The target is an L-2-amino-thiazoline-4-carboxylic acid hydrolase from Desulfovibrionaceae, or possibly one domain of it. The site is a largely helical surface near its N-terminus, where hydrophobic side chains lie among charged ones.

Target sequence: MKEQPVSQLTRRCIEAELYGQLYETITEKLGKEAALEIIAENLRKTAFQAGQEFAALAQEKSLAHFATVVEIWKKGDAIEVADISIDGNTLSIEVVRCMYQESYRKMGLPEELCRMLSCSRDEPFAKGYSRKIRMERLTTLADGGNHCPFIFHWD

Starting binder, a 94-residue minibinder: DADILKTLREIYDAMAKIFQRLARLIQKYGSDDQEELLEYLSDRLKSLWKAVVKYVPSRQGDDGSQFSPSDIFRQFNFDPFFSDFFRFFKRFHQ

Structure prediction before any mutation:
Amino acid sequence: MKEQPVSQLTRRCIEAELYGQLYETITEKLGKEAALEIIAENLRKTAFQAGQEFAALAQEKSLAHFATVVEIWKKGDAIEVADISIDGNTLSIEVVRCMYQESYRKMGLPEELCRMLSCSRDEPFAKGYSRKIRMERLTTLADGGNHCPFIFHWD
Amino acid sequence: DADILKTLREIYDAMAKIFQRLARLIQKYGSDDQEELLEYLSDRLKSLWKAVVKYVPSRQGDDGSQFSPSDIFRQFNFDPFFSDFFRFFKRFHQ
């Protein structure tokens, strides 16, 4: 029997349940501004570290290897990717549906927390992978757009 | 006005209670992956607790007897809490 790793979507949903309840607790004790600062800093730091850990799996850092994280993100139909391509030093990923955001909103989490729990991790993750990566994403599904157009530049 | 150590104790106790509640739900549904999910959850909680411990003394205390993060971790850390939890879990879920 083959062991299956826990999907990224499942990990994020469990984490979202924990962070949602902790957000309420920290808000009660320290106020909303403090709760948001604590959670945001924690998520930025752990996303950066996750990017470093992902880079350590490669013999050599590259956009091609970095792009393979998309397979982790989309496992179990967690996101719908309309296009992914590398052209020179630019990786483009076109996401048209996001089950991470759909799940967080179904849980009833505050909007500010929903964006923090996934969307805010993407740039720190890329920087953790390599300081040479710069991310652009002009709109997101979470902000009411109809896609998340990721562009990663390797400078 | 506010006692830094009292505030941290209240947050710690609430965080432990939240973990135990979520852990009971995970165990009740008997997922094949429940140990992995519990370990992931415990890691997330420990990581967030470090952020709380760093934040509270730096923003709340103006008294000359400051508590360093390492002193606070000596008094309030989750390592023995999770060690006890997983020792019990492994005994009954092997």

The binder meets the site mainly through two helices. All structures and binding effects here are model predictions, so experiments might show something different. Each step alters the parent sequence, the best design so far, and is judged against it.

## Step 1: Positions 40 and 55

Is predicted binding to the target enhanced by Tyr40Arg + Tyr55Phe?

Result: No, it is greatly diminished, and the complex cannot be modelled reliably. In the parent, Tyr40 lies against target Arg11 and Glu15 and hydrogen-bonds to target Arg12 and Glu15. An arginine here may be repelled by the target's own arginines. Tyr55, which rests on target Ala34, Glu37 and Ile38, loses only its hydroxyl, but the two effects cannot be separated.

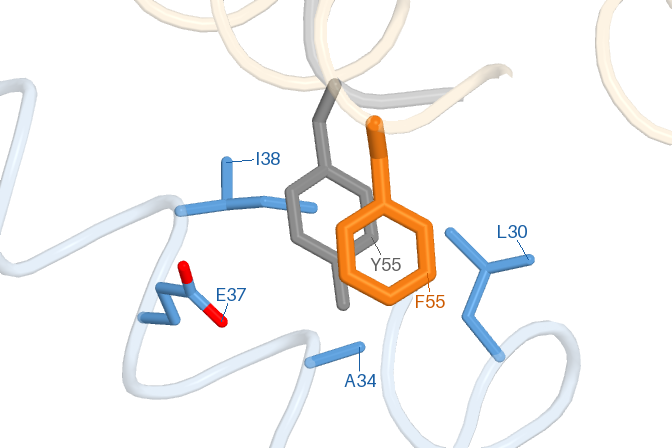
Tyr55Phe beside target Leu30, Ala34, Glu37 and Ile38, with the old side chain in gray, the new in orange and target residues in blue. Here and below, any dashes link polar atoms that lie close in one sampled model; a bond that most other predictions lack is treated as absent in the text.

## Step 2: Positions 11, 36 and 52

Is Ile11Trp + Glu36Gln + Val52Ile predicted to be a poorer binder than the parent sequence?

Result: Yes, a far poorer one, with no dependable bound arrangement. In the parent, Ile11 sits against target Lys29 and Leu30, and Val52 against target Ile38, so larger side chains may crowd these spots. Glutamine at 36 also lacks the charge for the salt bridge to target Arg11.

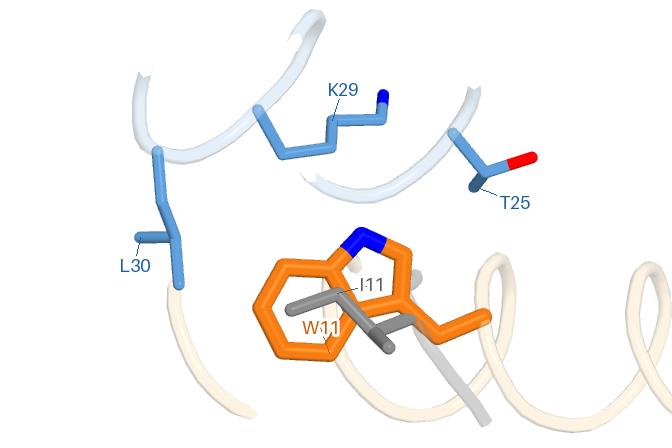
Ile11Trp beside target Thr25, Lys29 and Leu30.

## Step 3: Positions 36 and 59

Does Glu36Leu + Arg59Glu disrupt the binder's modelled association with the target?

Result: Yes, severely, leaving its placement uncertain. The parent has salt bridges from Glu36 to target Arg11 and from Arg59 to target Glu37. Leucine cannot make the first, and glutamate would turn the second into a repulsion. Both replacements of Glu36 accompany large losses, which suggests that its charge matters, though neither comes alone.

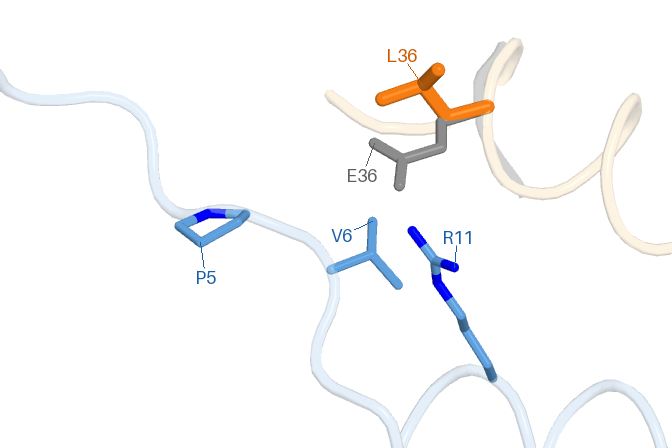
Glu36Leu beside target Pro5, Val6 and Arg11.

## Step 4: Positions 18, 22 and 44

Does Ile18Val + Leu22Thr + Arg44Met enhance predicted binding?

Result: No, binding is much diminished. On the first helix, Val18 trades target Leu22 for target Leu18, and Thr22 keeps target Leu18 but loses target Glu17. Met44 leaves target Glu15 and Thr46 for target Leu18 and Tyr19, while binder Tyr40 loses its hold on target Arg11 and Arg12. Removing a positive charge beside target Glu15 may contribute.

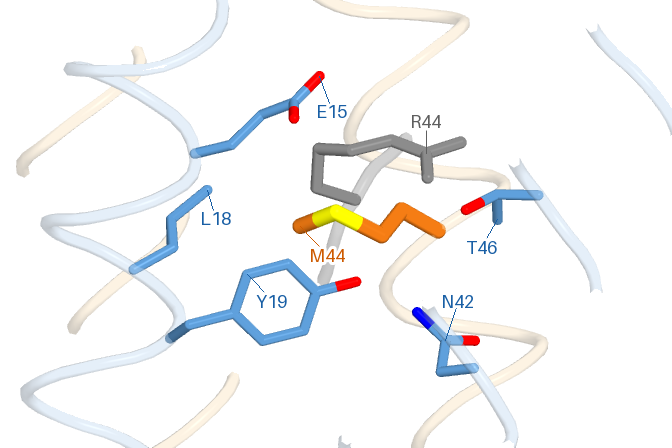
Arg44Met beside target Glu15, Leu18, Tyr19, Asn42 and Thr46.

## Step 5: Positions 15 and 22

Is Met15Phe + Leu22Arg expected to bind more poorly than the parent sequence?

Result: No, it is a better binder and becomes the parent. Phe15 meets target Leu22, as methionine did, but offers a broader, more rigid hydrophobic face. Arg22 gives up leucine's contacts with target Glu17 and Leu18 and finds no lasting partner. Elsewhere, binder Lys28 forms a salt bridge with target Glu17, and binder Tyr29 settles against target Cys13 and Ile14. The gain may therefore be partly indirect.

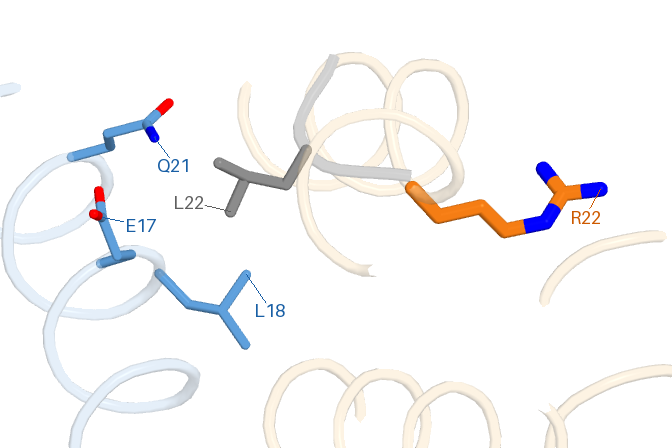
Leu22Arg beside target Glu17, Leu18 and Gln21.

## Step 6: Positions 14 and 65

Is the predicted association disrupted by Ala14Glu + Ser65Glu?

Result: No, it is essentially unaffected, and the parent is kept. Glu14 touches target Thr25 as alanine did, and loop position 65 engages the target with neither side chain. Both places appear to tolerate a negative charge.

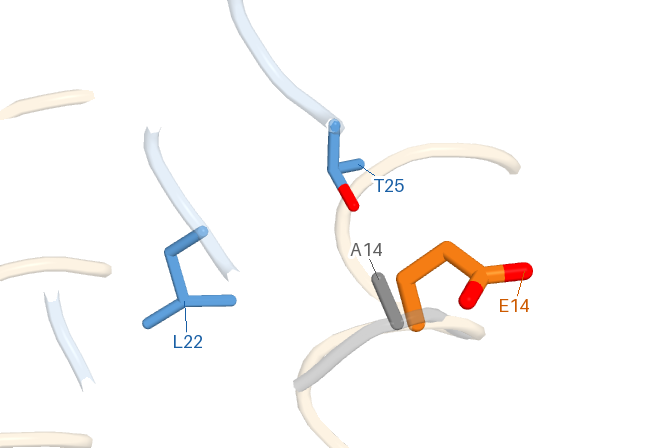
Ala14Glu beside target Leu22 and Thr25.

## Step 7: Positions 14, 33 and 37

Is modelled binding enhanced by Ala14Glu + Asp33Gln + Leu37Gln?

Result: No, it is diminished. Glu14 again meets target Thr25, and Gln33 keeps aspartate's contact with target Pro5. Leu37, however, reaches both target Val6 and Ile14, whereas Gln37 retains only Val6. Since Glu14 seemed harmless in step 6, a polar amide in this hydrophobic spot is the leading suspect.

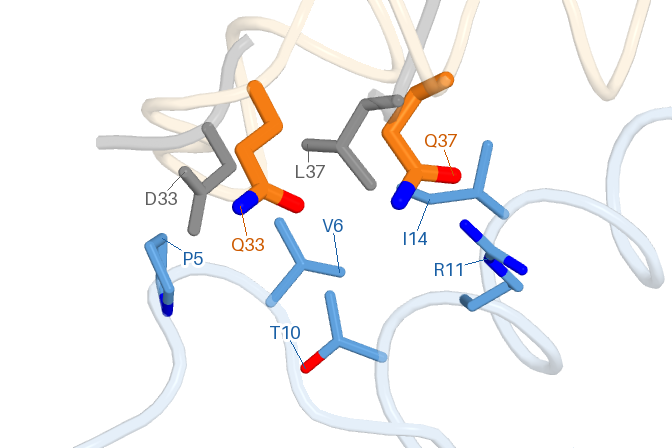
Asp33Gln + Leu37Gln beside target Pro5, Val6, Thr10, Arg11 and Ile14.

## Step 8: Positions 3 and 65

Does Asp3Glu + Ser65Glu make a poorer predicted binder than the parent sequence?

Result: No, a roughly equivalent one, and the parent stays. Neither position holds a contact with the target before or after, which probably explains why so little changes.

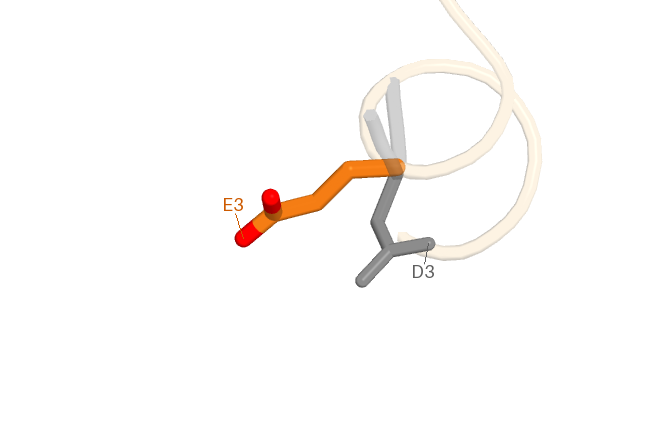
Asp3Glu, with no target residue near enough to be drawn.

## Step 9: Positions 18, 33 and 40

Does Ile18Thr + Asp33Gln + Tyr40Leu disrupt the computed association?

Result: No, association is promoted, and this variant becomes the parent. Thr18 preserves isoleucine's contacts with target Gln21 and Leu22. Position 33 moves from target Pro5 to target Val6 and gains backbone-mediated hydrogen bonds with target Glu3 and Gln4. A neutral amide may suit that acidic neighborhood better than aspartate. Leu40 gives up the hydrogen bond to target Arg12 but still lies against target Arg11 and Glu15, whose side chains have nonpolar stems.

Binder Phe15 now also reaches target Thr25 and Ile26, and binder Arg22 meets target Glu17 as Lys28 loses its salt bridge there. No single substitution can be credited.

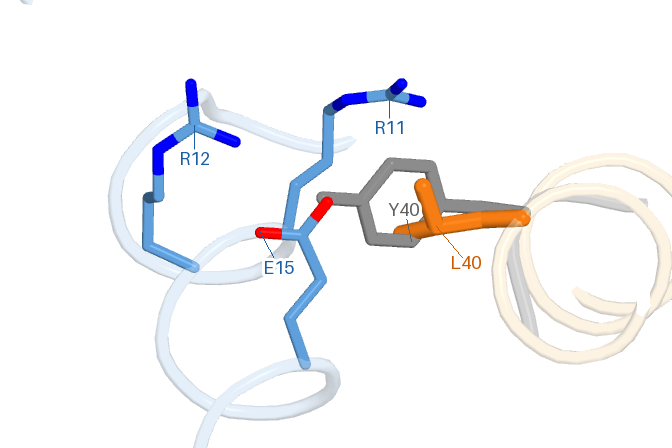
Tyr40Leu beside target Arg11, Arg12 and Glu15.

## Step 10: Positions 37, 49 and 66

Is binding predicted to be enhanced by Leu37Gln + Trp49Ser + Gln66Gly?

Result: No, it falls steeply, and no trustworthy complex emerges. Leu37 is the only one of these residues that engages the target in the parent, at Val6 and Ile14. Trp49 might instead support the binder's own fold, a role a small serine would fill poorly.

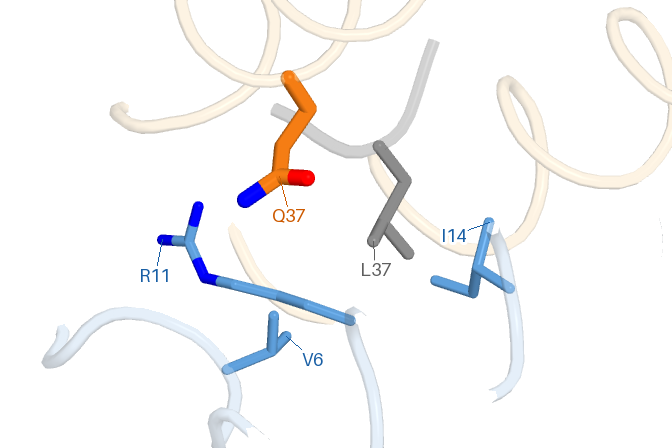
Leu37Gln beside target Val6, Arg11 and Ile14.

## Step 11: Positions 14, 38 and 40

Is Ala14Gly + Leu38Phe + Leu40Lys a poorer binder than the parent sequence in the model?

Result: Yes, much poorer. Gly14 only grazes target Thr25, and glycine tends to weaken helices. Position 38 stays out of the interface. Lys40 loses target Glu15 and remains against target Arg11, a like charge. Together with step 1, this suggests that position 40 is a poor place for a positive side chain.

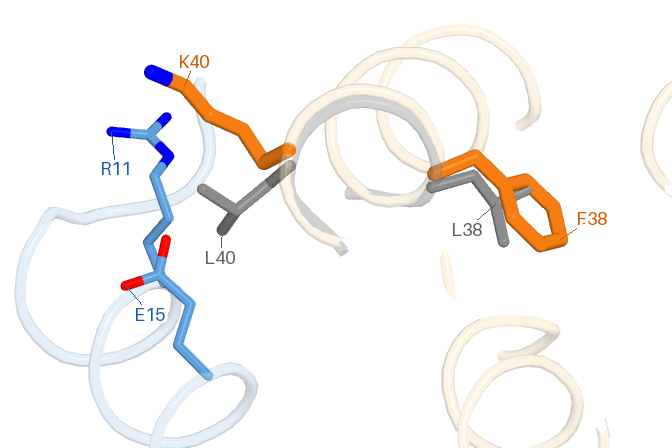
Leu40Lys + Leu38Phe beside target Arg11 and Glu15.

## Step 12: Positions 37 and 49

Is Leu37Gln + Trp49Ser expected to disrupt the association?

Result: Yes, drastically, and the binding mode is again unresolved. The loss in step 10 therefore does not require Gln66Gly. Every variant with Gln37 fares worse, consistent with target Val6 and Ile14 needing a hydrophobic partner. The drop exceeds that of step 7, so Trp49Ser may add to it, although the parents differ.

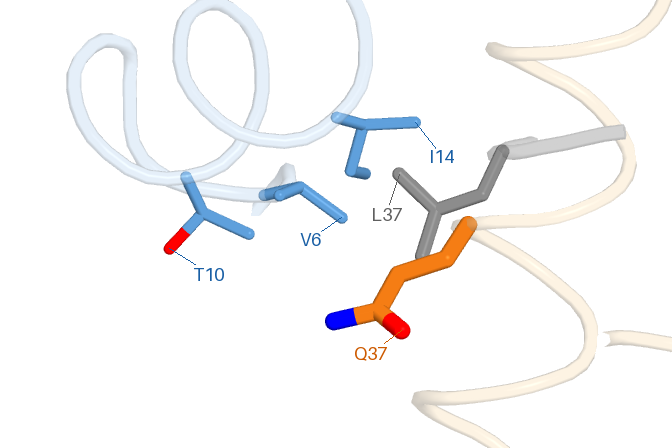
Leu37Gln beside target Val6, Thr10 and Ile14.

## Step 13: Positions 15, 22 and 29

Does Phe15Ser + Arg22Ile + Tyr29Leu enhance modelled binding?

Result: No, it diminishes it. Phe15 covers target Leu22, Thr25 and Ile26, while serine only brushes Leu22. Ile22 touches target Glu17 and Leu18 but cannot keep the salt bridge that Arg22 makes with Glu17 in this parent. Leu29 loses tyrosine's contacts with target Thr10 and Ile14. Each substitution gives something up, so any could contribute.

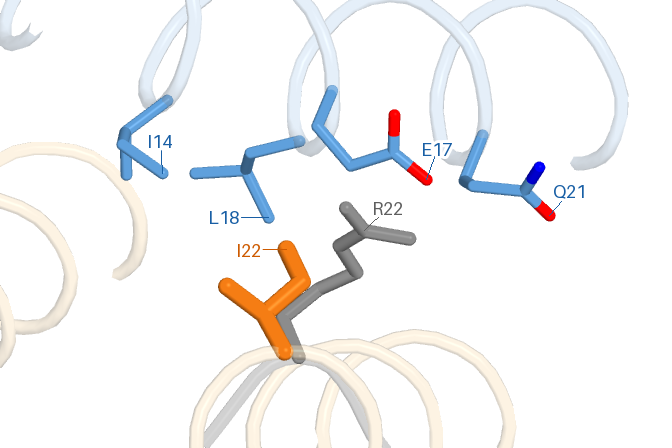
Arg22Ile beside target Ile14, Glu17, Leu18 and Gln21.

## Step 14: Positions 14, 48 and 54

Is Ala14Leu + Leu48Gln + Lys54Gln predicted to bind more poorly than the parent sequence?

Result: No, about equally, and the parent is retained. Leu14 still meets target Thr25. Gln48 keeps target Leu22, Ile26, Ile39 and Asn42 but loses Tyr19 and Ile38. Gln54 removes a positive charge from beside target Lys45. That relief might offset a poorer fit at 48, but the contacts do not settle why so hydrophobic a spot accepts glutamine.

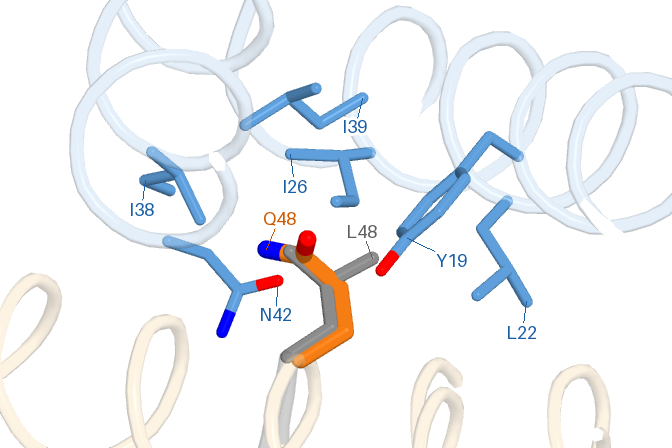
Leu48Gln beside target Tyr19, Leu22, Ile26, Ile38, Ile39 and Asn42.

## Step 15: Positions 26 and 45

Does Ile26Phe + Leu45Phe disrupt the predicted association?

Result: Yes, association is weakened. Phe26 makes a new contact with target Ile14, but binder Tyr29 and Leu41 both lose theirs, and Tyr29 also leaves target Thr10. Leu45 lightly touches target Leu18 and Leu22, and Phe45 only skims Leu18. The added bulk may displace useful neighbors.

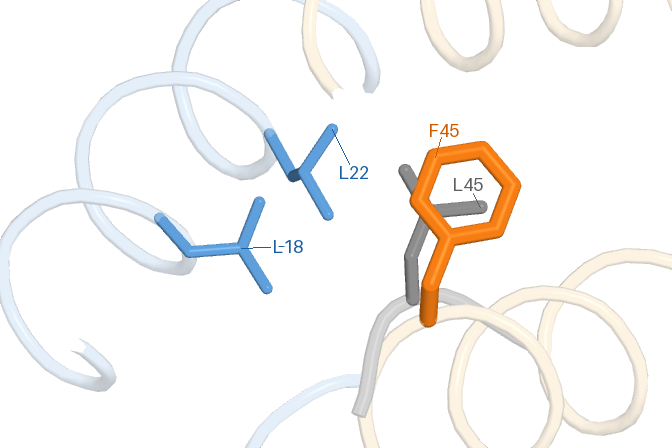
Leu45Phe beside target Leu18 and Leu22.

## Step 16: Positions 15 and 45

Is computed binding enhanced by Phe15Gly + Leu45Met?

Result: No, it is diminished. Met45 sits more fully against target Leu18 and Leu22 than leucine did. Gly15, though, loses target Thr25 and Ile26 and scarcely reaches target Leu22, while binder Leu48 and Val52 also lose target Ile26. As in step 13, removing the ring at 15 is a plausible cause.

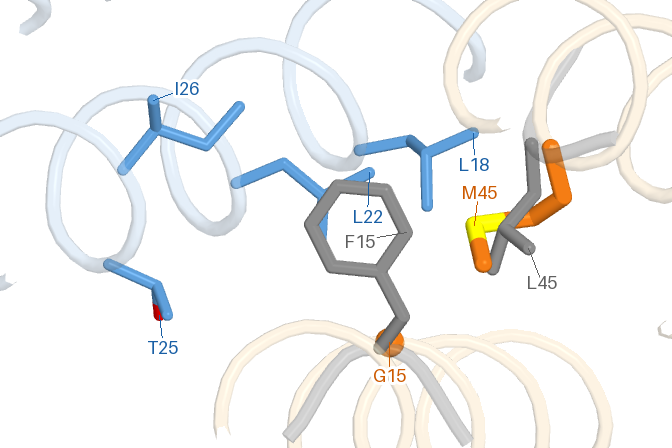
Phe15Gly + Leu45Met beside target Leu18, Leu22, Thr25 and Ile26.

## What this target wants

The best design comes from step 9 and carries Met15Phe + Ile18Thr + Leu22Arg + Asp33Gln + Tyr40Leu. It is predicted to bind far better than the starting design, with a confidently modelled interface.

Final sequence: DADILKTLREIYDAFAKTFQRRARLIQKYGSDQQEELLELLSDRLKSLWKAVVKYVPSRQGDDGSQFSPSDIFRQFNFDPFFSDFFRFFKRFHQ

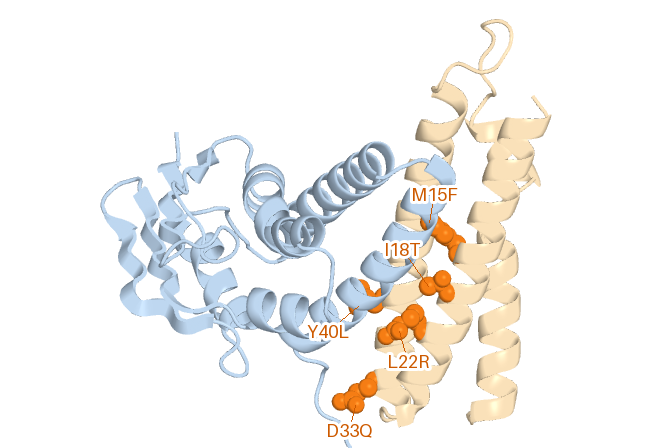
The whole final complex, with the target in pale blue, the binder in pale orange and side chains that differ from the start as orange spheres.

The predictions favor hydrophobic coverage of the target's helices. That means a large side chain such as Phe15 over target Leu22, Thr25 and Ile26, and Leu37, Leu41 and Tyr29 around target Ile14. Binder Ile11, Leu48, Val52, Tyr55 and Val56 cover the stretch from target Ile26 to Ile39, although glutamine at 48 is tolerated in one combination.

Around this core, the favored design pairs opposite charges: binder Glu10 with target Lys29, Arg22 with target Glu17, Glu36 with target Arg11, and Arg44 with target Glu15. It places neutral Gln33 by the target's N-terminal loop and uncharged Leu40 against target Arg11 and Glu15. Binder positions 3 and 65 accept glutamate, and position 14 accepts glutamate or leucine.

The predictions argue against a tiny residue at binder position 15, glutamine at 37, a positive charge at 40 and loss of the negative charge at 36. Extra bulk at 11, 26 or 45 and removal of Trp49 are also suspect. Because every step changes several residues, these preferences are inferences, firmest where different variants agree.